Engineer: How does a nanobody grip a site where aromatic rings lie among charged side chains, covering the greasy parts without stranding the charges? The target is enterobactin synthase component D from Methylovirgula sp. 4M-Z18.

Target sequence: MLSDQADKQLDLGILFPPQVEVAVRRGAAAGELYPEEAALCGRFAPKRLREFAMGRLAARQVLARMGIEHFPLLKRPDETALWPEGITGSITHTDGICLVAAARAPIAALGIDAEIVSHVTAELWQQIFTQREAALLHRLSARQRQRHAAAIFSAKEAFYKCQYVLTGEWLEFEDIEVAVTEENEAFLRFAVRPQRTLTLQQHFAPLWHGRAAFPAEDLVVTGVVLSRTL

Starting nanobody: QVQLQESGGGLVQAGGSLRLSCAASGSDSDINAKGWYRQAPGKEREFVAGILLSGSTRYADSVKGRFTISRDNDTVYLQMNSLKPEDTAVYYCAAWSHPLGPLRGYYDYWGQGTQVTVSS

The predicted pose of the binder on its target:
């Protein structure tokens, strides 16, 4: 279960290369938004408004570290965040916290996702996992099975957000497969394998990797990054 | 909370058309996609059509070229042309936060369903 003290101990540096800025935020007041950001919230219920404000304040924090001040983070027509020119970013939230990651070139795109491990229940497996993923999960202890299932689900979410920035392509869960390539108590490394030809392959060879961390027992956070070779 | 209400179902002869509507109420959602699923008697619920906030659409192979999904604000429409008896089913509107598709019991919302019956 997430607590205020668990949030203060989140170490997300392992998820991304050093040039990616990451911020975590638990609270925000709507009055802290820039006027242009506040204008986007006219129909939001209180919970949605708090989540939106947390995301925008966390984005402000990462942008400030990148030397960008006073940048209202608006939306594109497809409802994705409108980052400054030359910057790519991703926002995720789960009950009580918000996470933002952003970077400049040569990072072309990134995705971050957070999930409550206990919410990824066995009834969801048919919808999320390939036959191979499910078979591998069944070989794990019950303890590790739930952690890996949540990590693979979150990895698919993070990958989707990462590739969507570049392609706009709609993917299904079965279009990609996640293979864990390294594991210890604190984190997983994984590879993402296409199960059909994806539009992303026009831009990047299918050597796609990411990392998952478990900053609290019931929380997984995943990151996926795509960089152009300089 | 998001509440979804379908309308426009009914009885139609093969070759005919129907237009389904799905009205959403509630403003507290991170909905990224809306769409239609259907369930024929004795069969599992299957995807029919979906639309992202971006406007990007997807169709099941069985309805491609005959059905069109569209959106006007919070209302999603399914125009069903050239209907066949095998299109007979209960049609469900769905809304979900994750574009990869709705996950039952995990950030998704469903309507009550509307019956479409296509007679020979």
């Amino acid at each position: 279960m997430l607590s205020d003290q668990a949030d203060k101990q989140l170490d997300l540096g392992i998820l991304f290369p050093p040039q990616v800025e990451v911020a975590v935020r638990r609270g925000a007041a709507a009055g802290e938004l820039y006027p242009e950001e506040a204008a986007l919230c006219g129909r939001f219920a209180p919970k949605r408004l708090r989540e939106f404000a947390m995301g925008r304040l966390a984005a402000r924090q990462v942008l400030a570290r990148m030397g960008i001040e006073h940048f209202p983070l608006l939306k594109r027509p497809d409802e994705t965040a409108l980052w400054p020119e030359g910057i790519t970013g991703s926002i995720t939230h789960t009950d009580g916290i918000c996470l933002v990651a952003a970077a400049r070139a040569p990072i072309a795109a990134l995705g971050i996702d957070a999930e409550i491990v206990s919410h990824v229940t066995a009834e969801l497996w048919q919808q999320i996992f390939t036959q191979r993923e499910a078979a591998l999960l069944h070989r794990l202890s019950a303890r590790q099975r739930q952690r890996h299932a949540a990590a693979i689900f979150s990895a698919k979410e993070a990958f989707y957000k990462c590739q969507y920035v570049l392609t706009g392509e709609w993917l299904e869960f079965e279009d990609i497969e996640v293979a864990v390539t390294e594991e210890n108590e604190a984190f997983l490394r994984f590879a993402v394998r296409p199960q059909r030809t994806l539009t992303l392959q026009q831009h990047f060879a299918p050597l796609w990797h990411g990392r998952a961390a478990f900053p609290a027992e019931d929380l997984v956070v995943t990151g996926v990054v795509l960089s152009r070779t300089l | 909370q998001v509440q979804l209400q379908e309308s426009g179902g009914g009885l139609v002869q093969a070759g005919g058309s129907l237009r389904l509507s799905c009205a959403a109420s509630g403003s507290d959602s991170d909905i990224n996609a809306k769409g239609w699923y259907r369930q024929a008697p004795g069969k599992e619920r299957e995807f029919v059509a979906g639309i992202l906030l971006s406007g990007s659409t997807r169709y099941a192979d069985s309805v491609k070229g005959r059905f069109t999904i569209s959106r006007d604000n919070d209302t999603v429409y399914l125009q069903m042309n050239s209907l066949k008896p095998e299109d007979t089913a209960v049609y469900y509107c769905a809304a979900w936060s994750h574009p990869l598709g709705p996950l039952r019991g995990y950030y998704d919302y469903w309507g009550q369903g509307t019956q479409v019956t296509v007679s020979s």

Analyst: The structures and the changes in binding are all predictions, not measurements. Numbering runs sequentially along each chain, not by an antibody scheme. Initially, the binder's CDR3 loop lies against target Phe153, Tyr160 and Phe173, while CDR2 meets target Trp170 and Glu172. Each mutant is compared with the reference, the best design so far.

Engineer: What about leucine 52 to tyrosine in CDR2, with arginine 104 to tyrosine in CDR3?

Analyst: The mutant is predicted to bind worse. Leu52 rests on target Trp170, while Arg104 only grazes target Leu124 and Gln127. The mutant cannot be placed reliably, so the contacts leave the cause open.

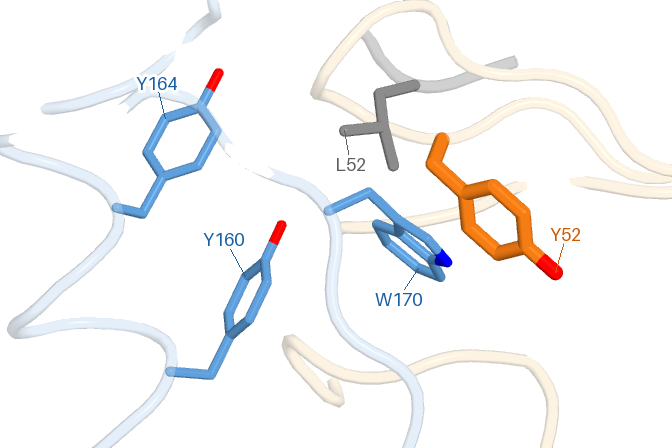
Leucine 52 to tyrosine, with the old side chain gray, the new one orange, and target Tyr160, Tyr164 and Trp170 blue. Only one of the repeated predictions is pictured each time, with dashes for its possible hydrogen bonds; the text follows the consensus of the predictions, so the two can differ.

Engineer: And serine 56 to asparagine, leucine 100 to phenylalanine and tyrosine 106 to valine?

Analyst: That scores below the reference, with no dependable pose. In CDR3, Leu100 nestles among target Tyr160, Leu171 and Phe173, and Tyr106 hydrogen-bonds to target Glu115. Ser56 in CDR2 just brushes target Trp170. Valine cannot make tyrosine's hydrogen bond, which may contribute.

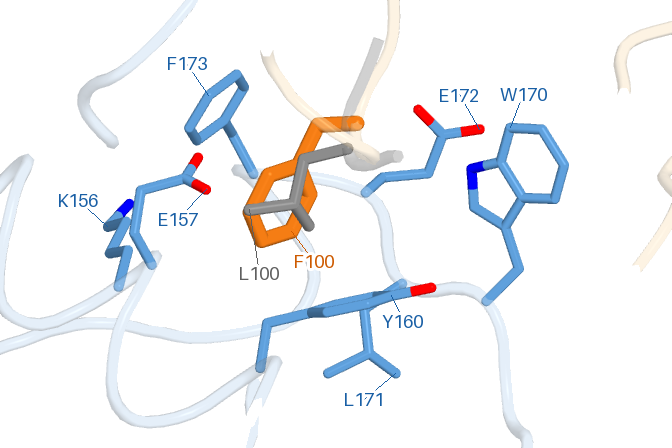
Leucine 100 to phenylalanine, with target Tyr160, Leu171 and Phe173.

Engineer: Glycine 50 to leucine, alone?

Analyst: It is predicted to be harmful. Gly50 in CDR2 lies at the edge of target Trp170. There may be little room for a side chain, though the mutant's placement is uncertain.

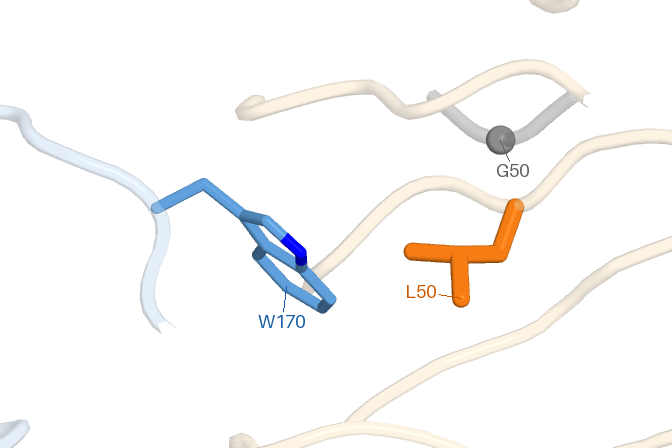
Glycine 50 to leucine, beside target Trp170.

Engineer: Aspartate 28 to phenylalanine in CDR1, plus leucine 52 to phenylalanine?

Analyst: Predicted binding is weaker, and no clear pose emerges. Asp28 hardly reaches target Arg48. Both mutants with a ring at 52 lose ground, hinting that leucine fits target Trp170 better, but each carries a second mutation.

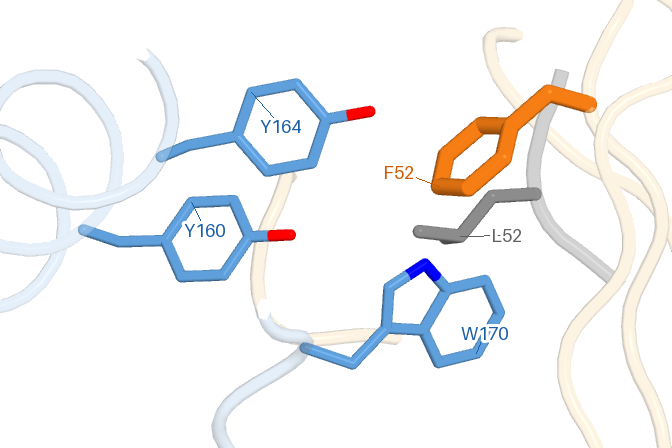
Leucine 52 to phenylalanine, with target Tyr160, Tyr164 and Trp170.

Engineer: What does proline 99 to glycine do in CDR3?

Analyst: It is predicted to bind better and becomes the reference. Pro99 leans on target Tyr160 and makes a backbone hydrogen bond to target Trp170, whereas Gly99 only skims target Glu157 and Tyr160. Those contacts don't explain the gain. Perhaps removing proline's ring lets the loop settle more comfortably.

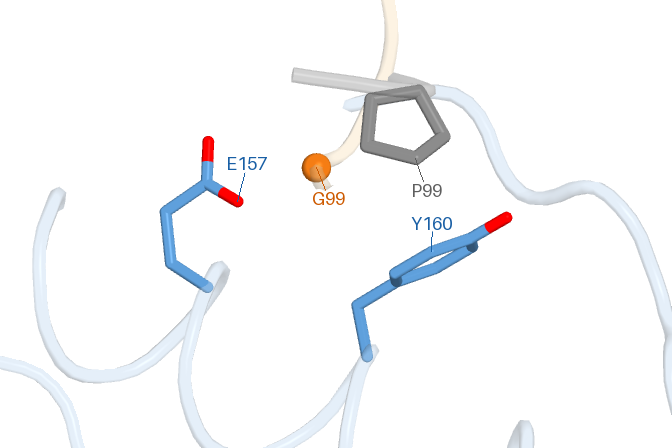
Proline 99 to glycine, with target Glu157 and Tyr160.

Engineer: Arginine 58 to lysine in CDR2, with leucine 100 to arginine?

Analyst: This scores far below the reference and has no reliable placement. Arg58 lies on target Trp170 and forms a salt bridge with target Glu172, a geometry lysine may not reproduce. Arginine at 100 would also bring charge into a largely greasy pocket. Either could be responsible.

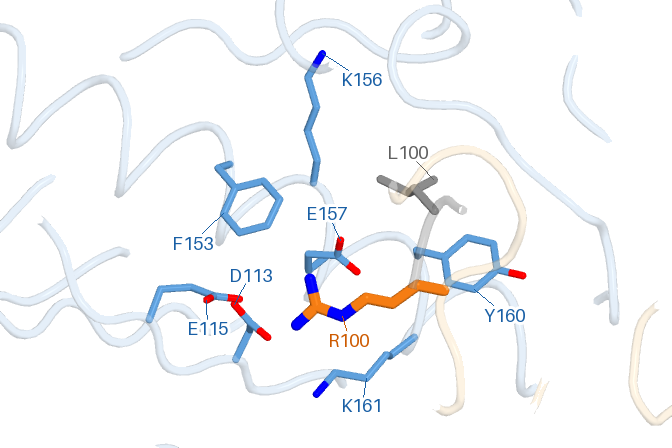
Leucine 100 to arginine, overlaid on the reference pose, with target Phe153, Lys156, Glu157 and Tyr160.

Engineer: How about serine 29 to threonine, tyrosine 106 to arginine and tyrosine 107 to leucine?

Analyst: The mutant is predicted to bind more weakly. In the reference, both CDR3 tyrosines hydrogen-bond to target Glu115 and touch target Phe153. Arg106 keeps only the Phe153 contact, and Leu107 has no steady partner. In CDR1, Thr29 newly reaches target Phe44 and Lys75, apparently too little to compensate.

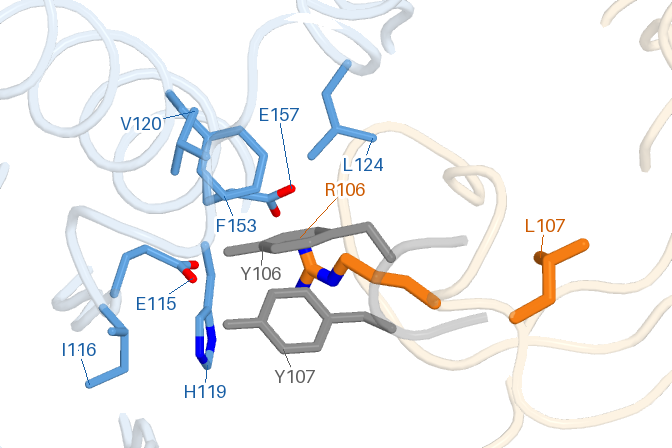
Tyrosine 106 to arginine and tyrosine 107 to leucine, with target Glu115, His119 and Phe153.

Engineer: Serine 27 to threonine, serine 56 to phenylalanine and proline 102 to glycine, one in each CDR?

Analyst: Together they are predicted to be very harmful. The original residues have little or no contact with the target in the reference, and the mutant's pose is unresolved, so the contacts offer no explanation.

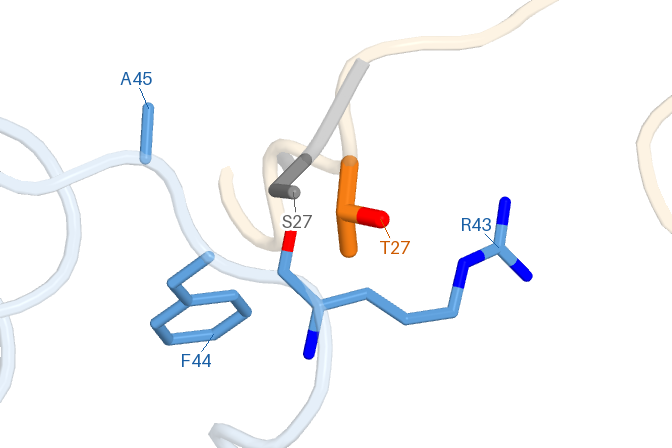
Serine 27 to threonine, overlaid on the reference pose, with target Arg43, Phe44 and Ala45.

Engineer: Glycine 99 to leucine, leucine 103 to alanine and tyrosine 106 to arginine?

Analyst: Predicted binding is far worse, without a trustworthy pose. Leu103 covers target Ile128, Phe153 and Phe173, and Tyr106 covers target His119 and Leu124. Shrinking one and charging the other plausibly undermines CDR3's hydrophobic hold, though Leu99's share is unknown.

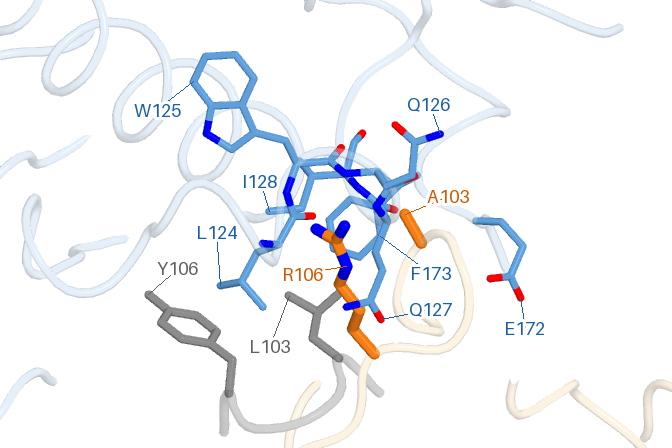
Tyrosine 106 to arginine and leucine 103 to alanine, overlaid on the reference pose, with target Leu124, Ile128 and Phe173.

Engineer: Aspartate 30 to lysine, arginine 58 to tyrosine and tyrosine 107 to arginine?

Analyst: That scores far below the reference. Asp30 in CDR1 scarcely meets target His93, but Arg58 pairs with target Glu172 and Tyr107 bonds to target Glu115. Losing those partnerships may matter, although the new side chains cannot be located with confidence.

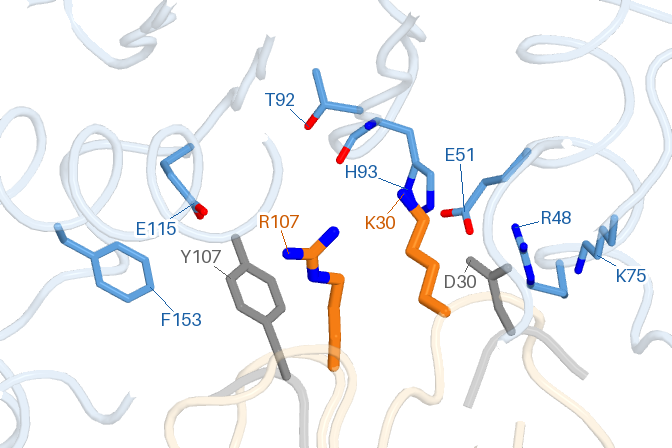
Aspartate 30 to lysine and tyrosine 107 to arginine, overlaid on the reference pose, with target Glu51, His93, Glu115 and Phe153.

Engineer: Histidine 98 to threonine, with glycine 99 to arginine?

Analyst: The pair is predicted to bind more tightly and is carried forward. His98, like Gly99, only grazes target Glu157 in the reference. Thr98 sits against target Phe153, Glu157 and Phe173. Arg99 makes a backbone hydrogen bond to target Glu157 and lies along target Tyr160 and Lys161, despite the lysine's like charge. Binder Leu100 and Leu103 gain contacts too, suggesting that the whole loop seats more snugly. Neither mutation can be credited alone.

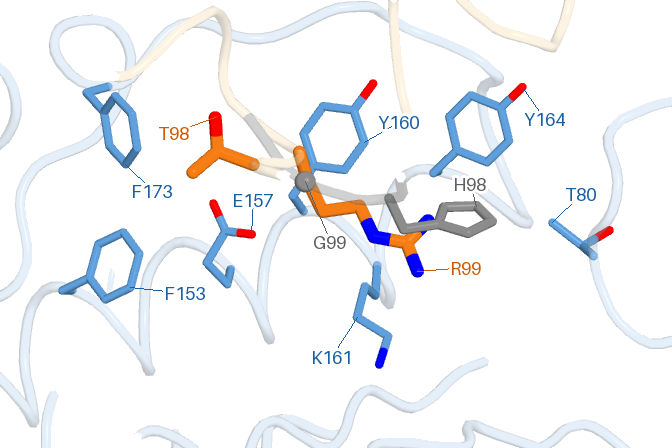
Glycine 99 to arginine and histidine 98 to threonine, with target Phe153, Glu157, Tyr160 and Lys161.

Engineer: Arginine 99 to methionine, leucine 100 to phenylalanine and leucine 103 to valine?

Analyst: This scores above the reference and replaces it. Met99 keeps arginine's backbone bond and packing without putting a positive charge beside target Lys161. Phe100 meets the same target residues as leucine and may fill the pocket more fully. Val103 gives up target Phe153 but retains Leu124, Gln127, Ile128 and Phe173. Elsewhere, binder Ser56 gains a hydrogen bond to target Trp170, which binder Trp96 no longer rests on. Charge relief and better filling are both plausible, but neither is isolated.

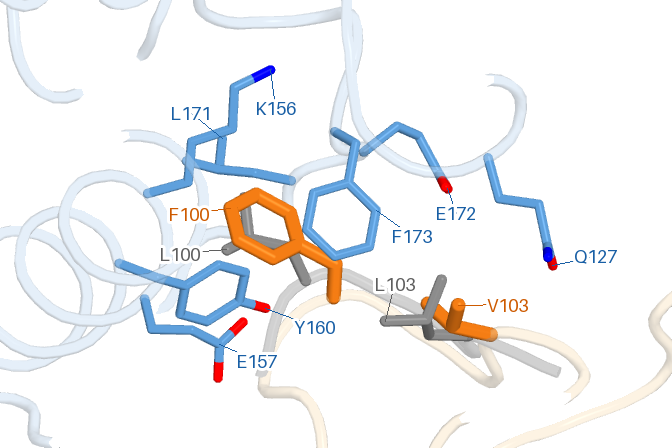
Leucine 100 to phenylalanine and leucine 103 to valine, with target Gln127, Tyr160 and Phe173.

Engineer: Glycine 50 to leucine, proline 102 to leucine and arginine 104 to valine?

Analyst: The mutant is predicted to bind far more weakly. Both leucines now press on target Trp170, and Val104 preserves the backbone bond to target Gln127. However, binder Ser54 and Ser56 lose hydrogen bonds to target Tyr164 and Trp170, respectively, and binder Leu52 leaves Tyr164. The added bulk may displace CDR2, consistent with the result for Leu50 alone.

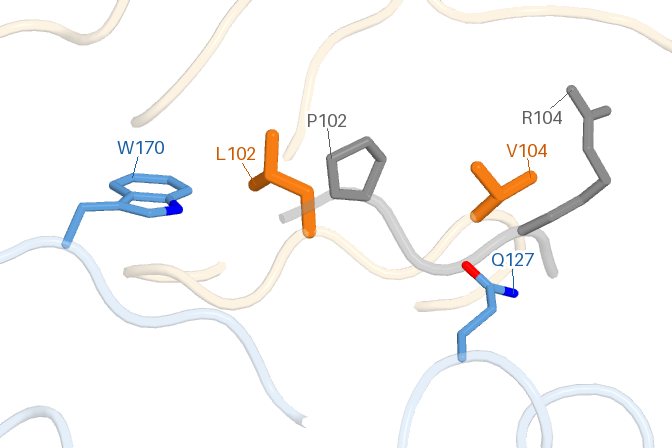
Arginine 104 to valine and proline 102 to leucine, with target Gln127 and Trp170.

Engineer: Aspartate 30 to glutamate, serine 54 to aspartate and valine 103 to tryptophan?

Analyst: Predicted binding is much worse, and the pose is uncertain. Glu30 would keep a negative charge near target Glu51, and Asp54 would add one beside target Asp78. Tryptophan may also be too large for valine's place between target Ile128 and Phe173.

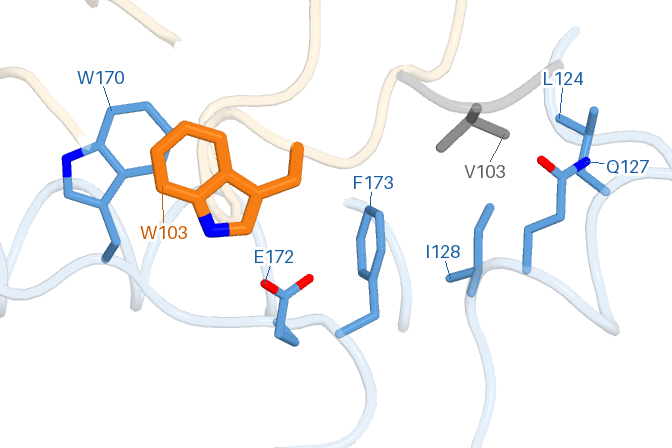
Valine 103 to tryptophan, overlaid on the reference pose, with target Leu124, Ile128 and Phe173.

Engineer: Serine 54 to threonine, with phenylalanine 100 to valine?

Analyst: It scores far below the reference. Thr54 touches target Thr80 instead of Asp78 and lacks serine's bond to target Tyr164. Val100 still meets target Tyr160, Glu172 and Phe173 but no longer reaches Lys156, Glu157, Leu171 or Ile176. An underfilled pocket and the missing bond could both contribute.

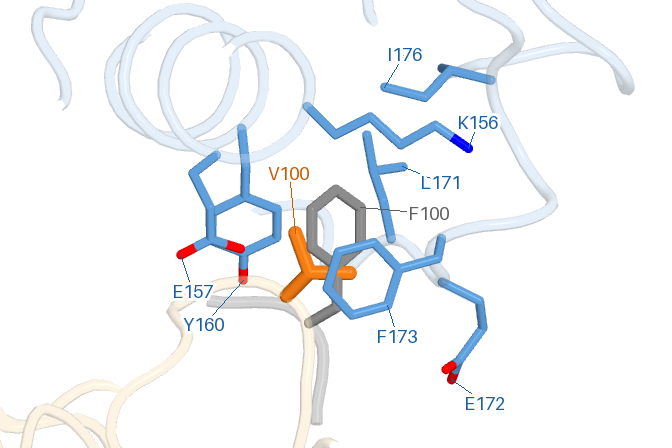
Phenylalanine 100 to valine, with target Lys156, Tyr160, Phe173 and Ile176.

Engineer: Which design comes out best overall?

Analyst: The one carrying histidine 98 to threonine, proline 99 to methionine, leucine 100 to phenylalanine and leucine 103 to valine. It is predicted to bind far better than the start, with moderate confidence in its interface.

Final sequence: QVQLQESGGGLVQAGGSLRLSCAASGSDSDINAKGWYRQAPGKEREFVAGILLSGSTRYADSVKGRFTISRDNDTVYLQMNSLKPEDTAVYYCAAWSTMFGPVRGYYDYWGQGTQVTVSS

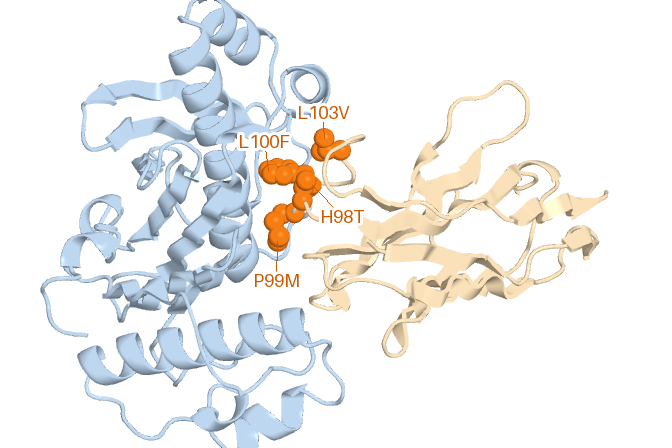
The final complex, with the target pale blue, the binder pale orange and side chains that differ from the start as orange spheres.

Engineer: So what does this target want from a binder?

Analyst: The predictions favor a closely fitted CDR3: compact threonine at 98, a long neutral side chain at 99, a large hydrophobic one at 100 and a modest aliphatic one at 103. They favor keeping tyrosines at 106 and 107, near target Glu115 and His119. In CDR2, they favor glycine at 50, leucine at 52, small hydrogen-bonding serines at 54 and 56, and arginine at 58 opposite target Glu172.

They argue against crowding target Trp170, placing an acid beside target Asp78, or making binder position 100 small or charged. Only the glycine 50 to leucine and proline 99 to glycine mutations appear alone, so the other preferences are inferences from combinations.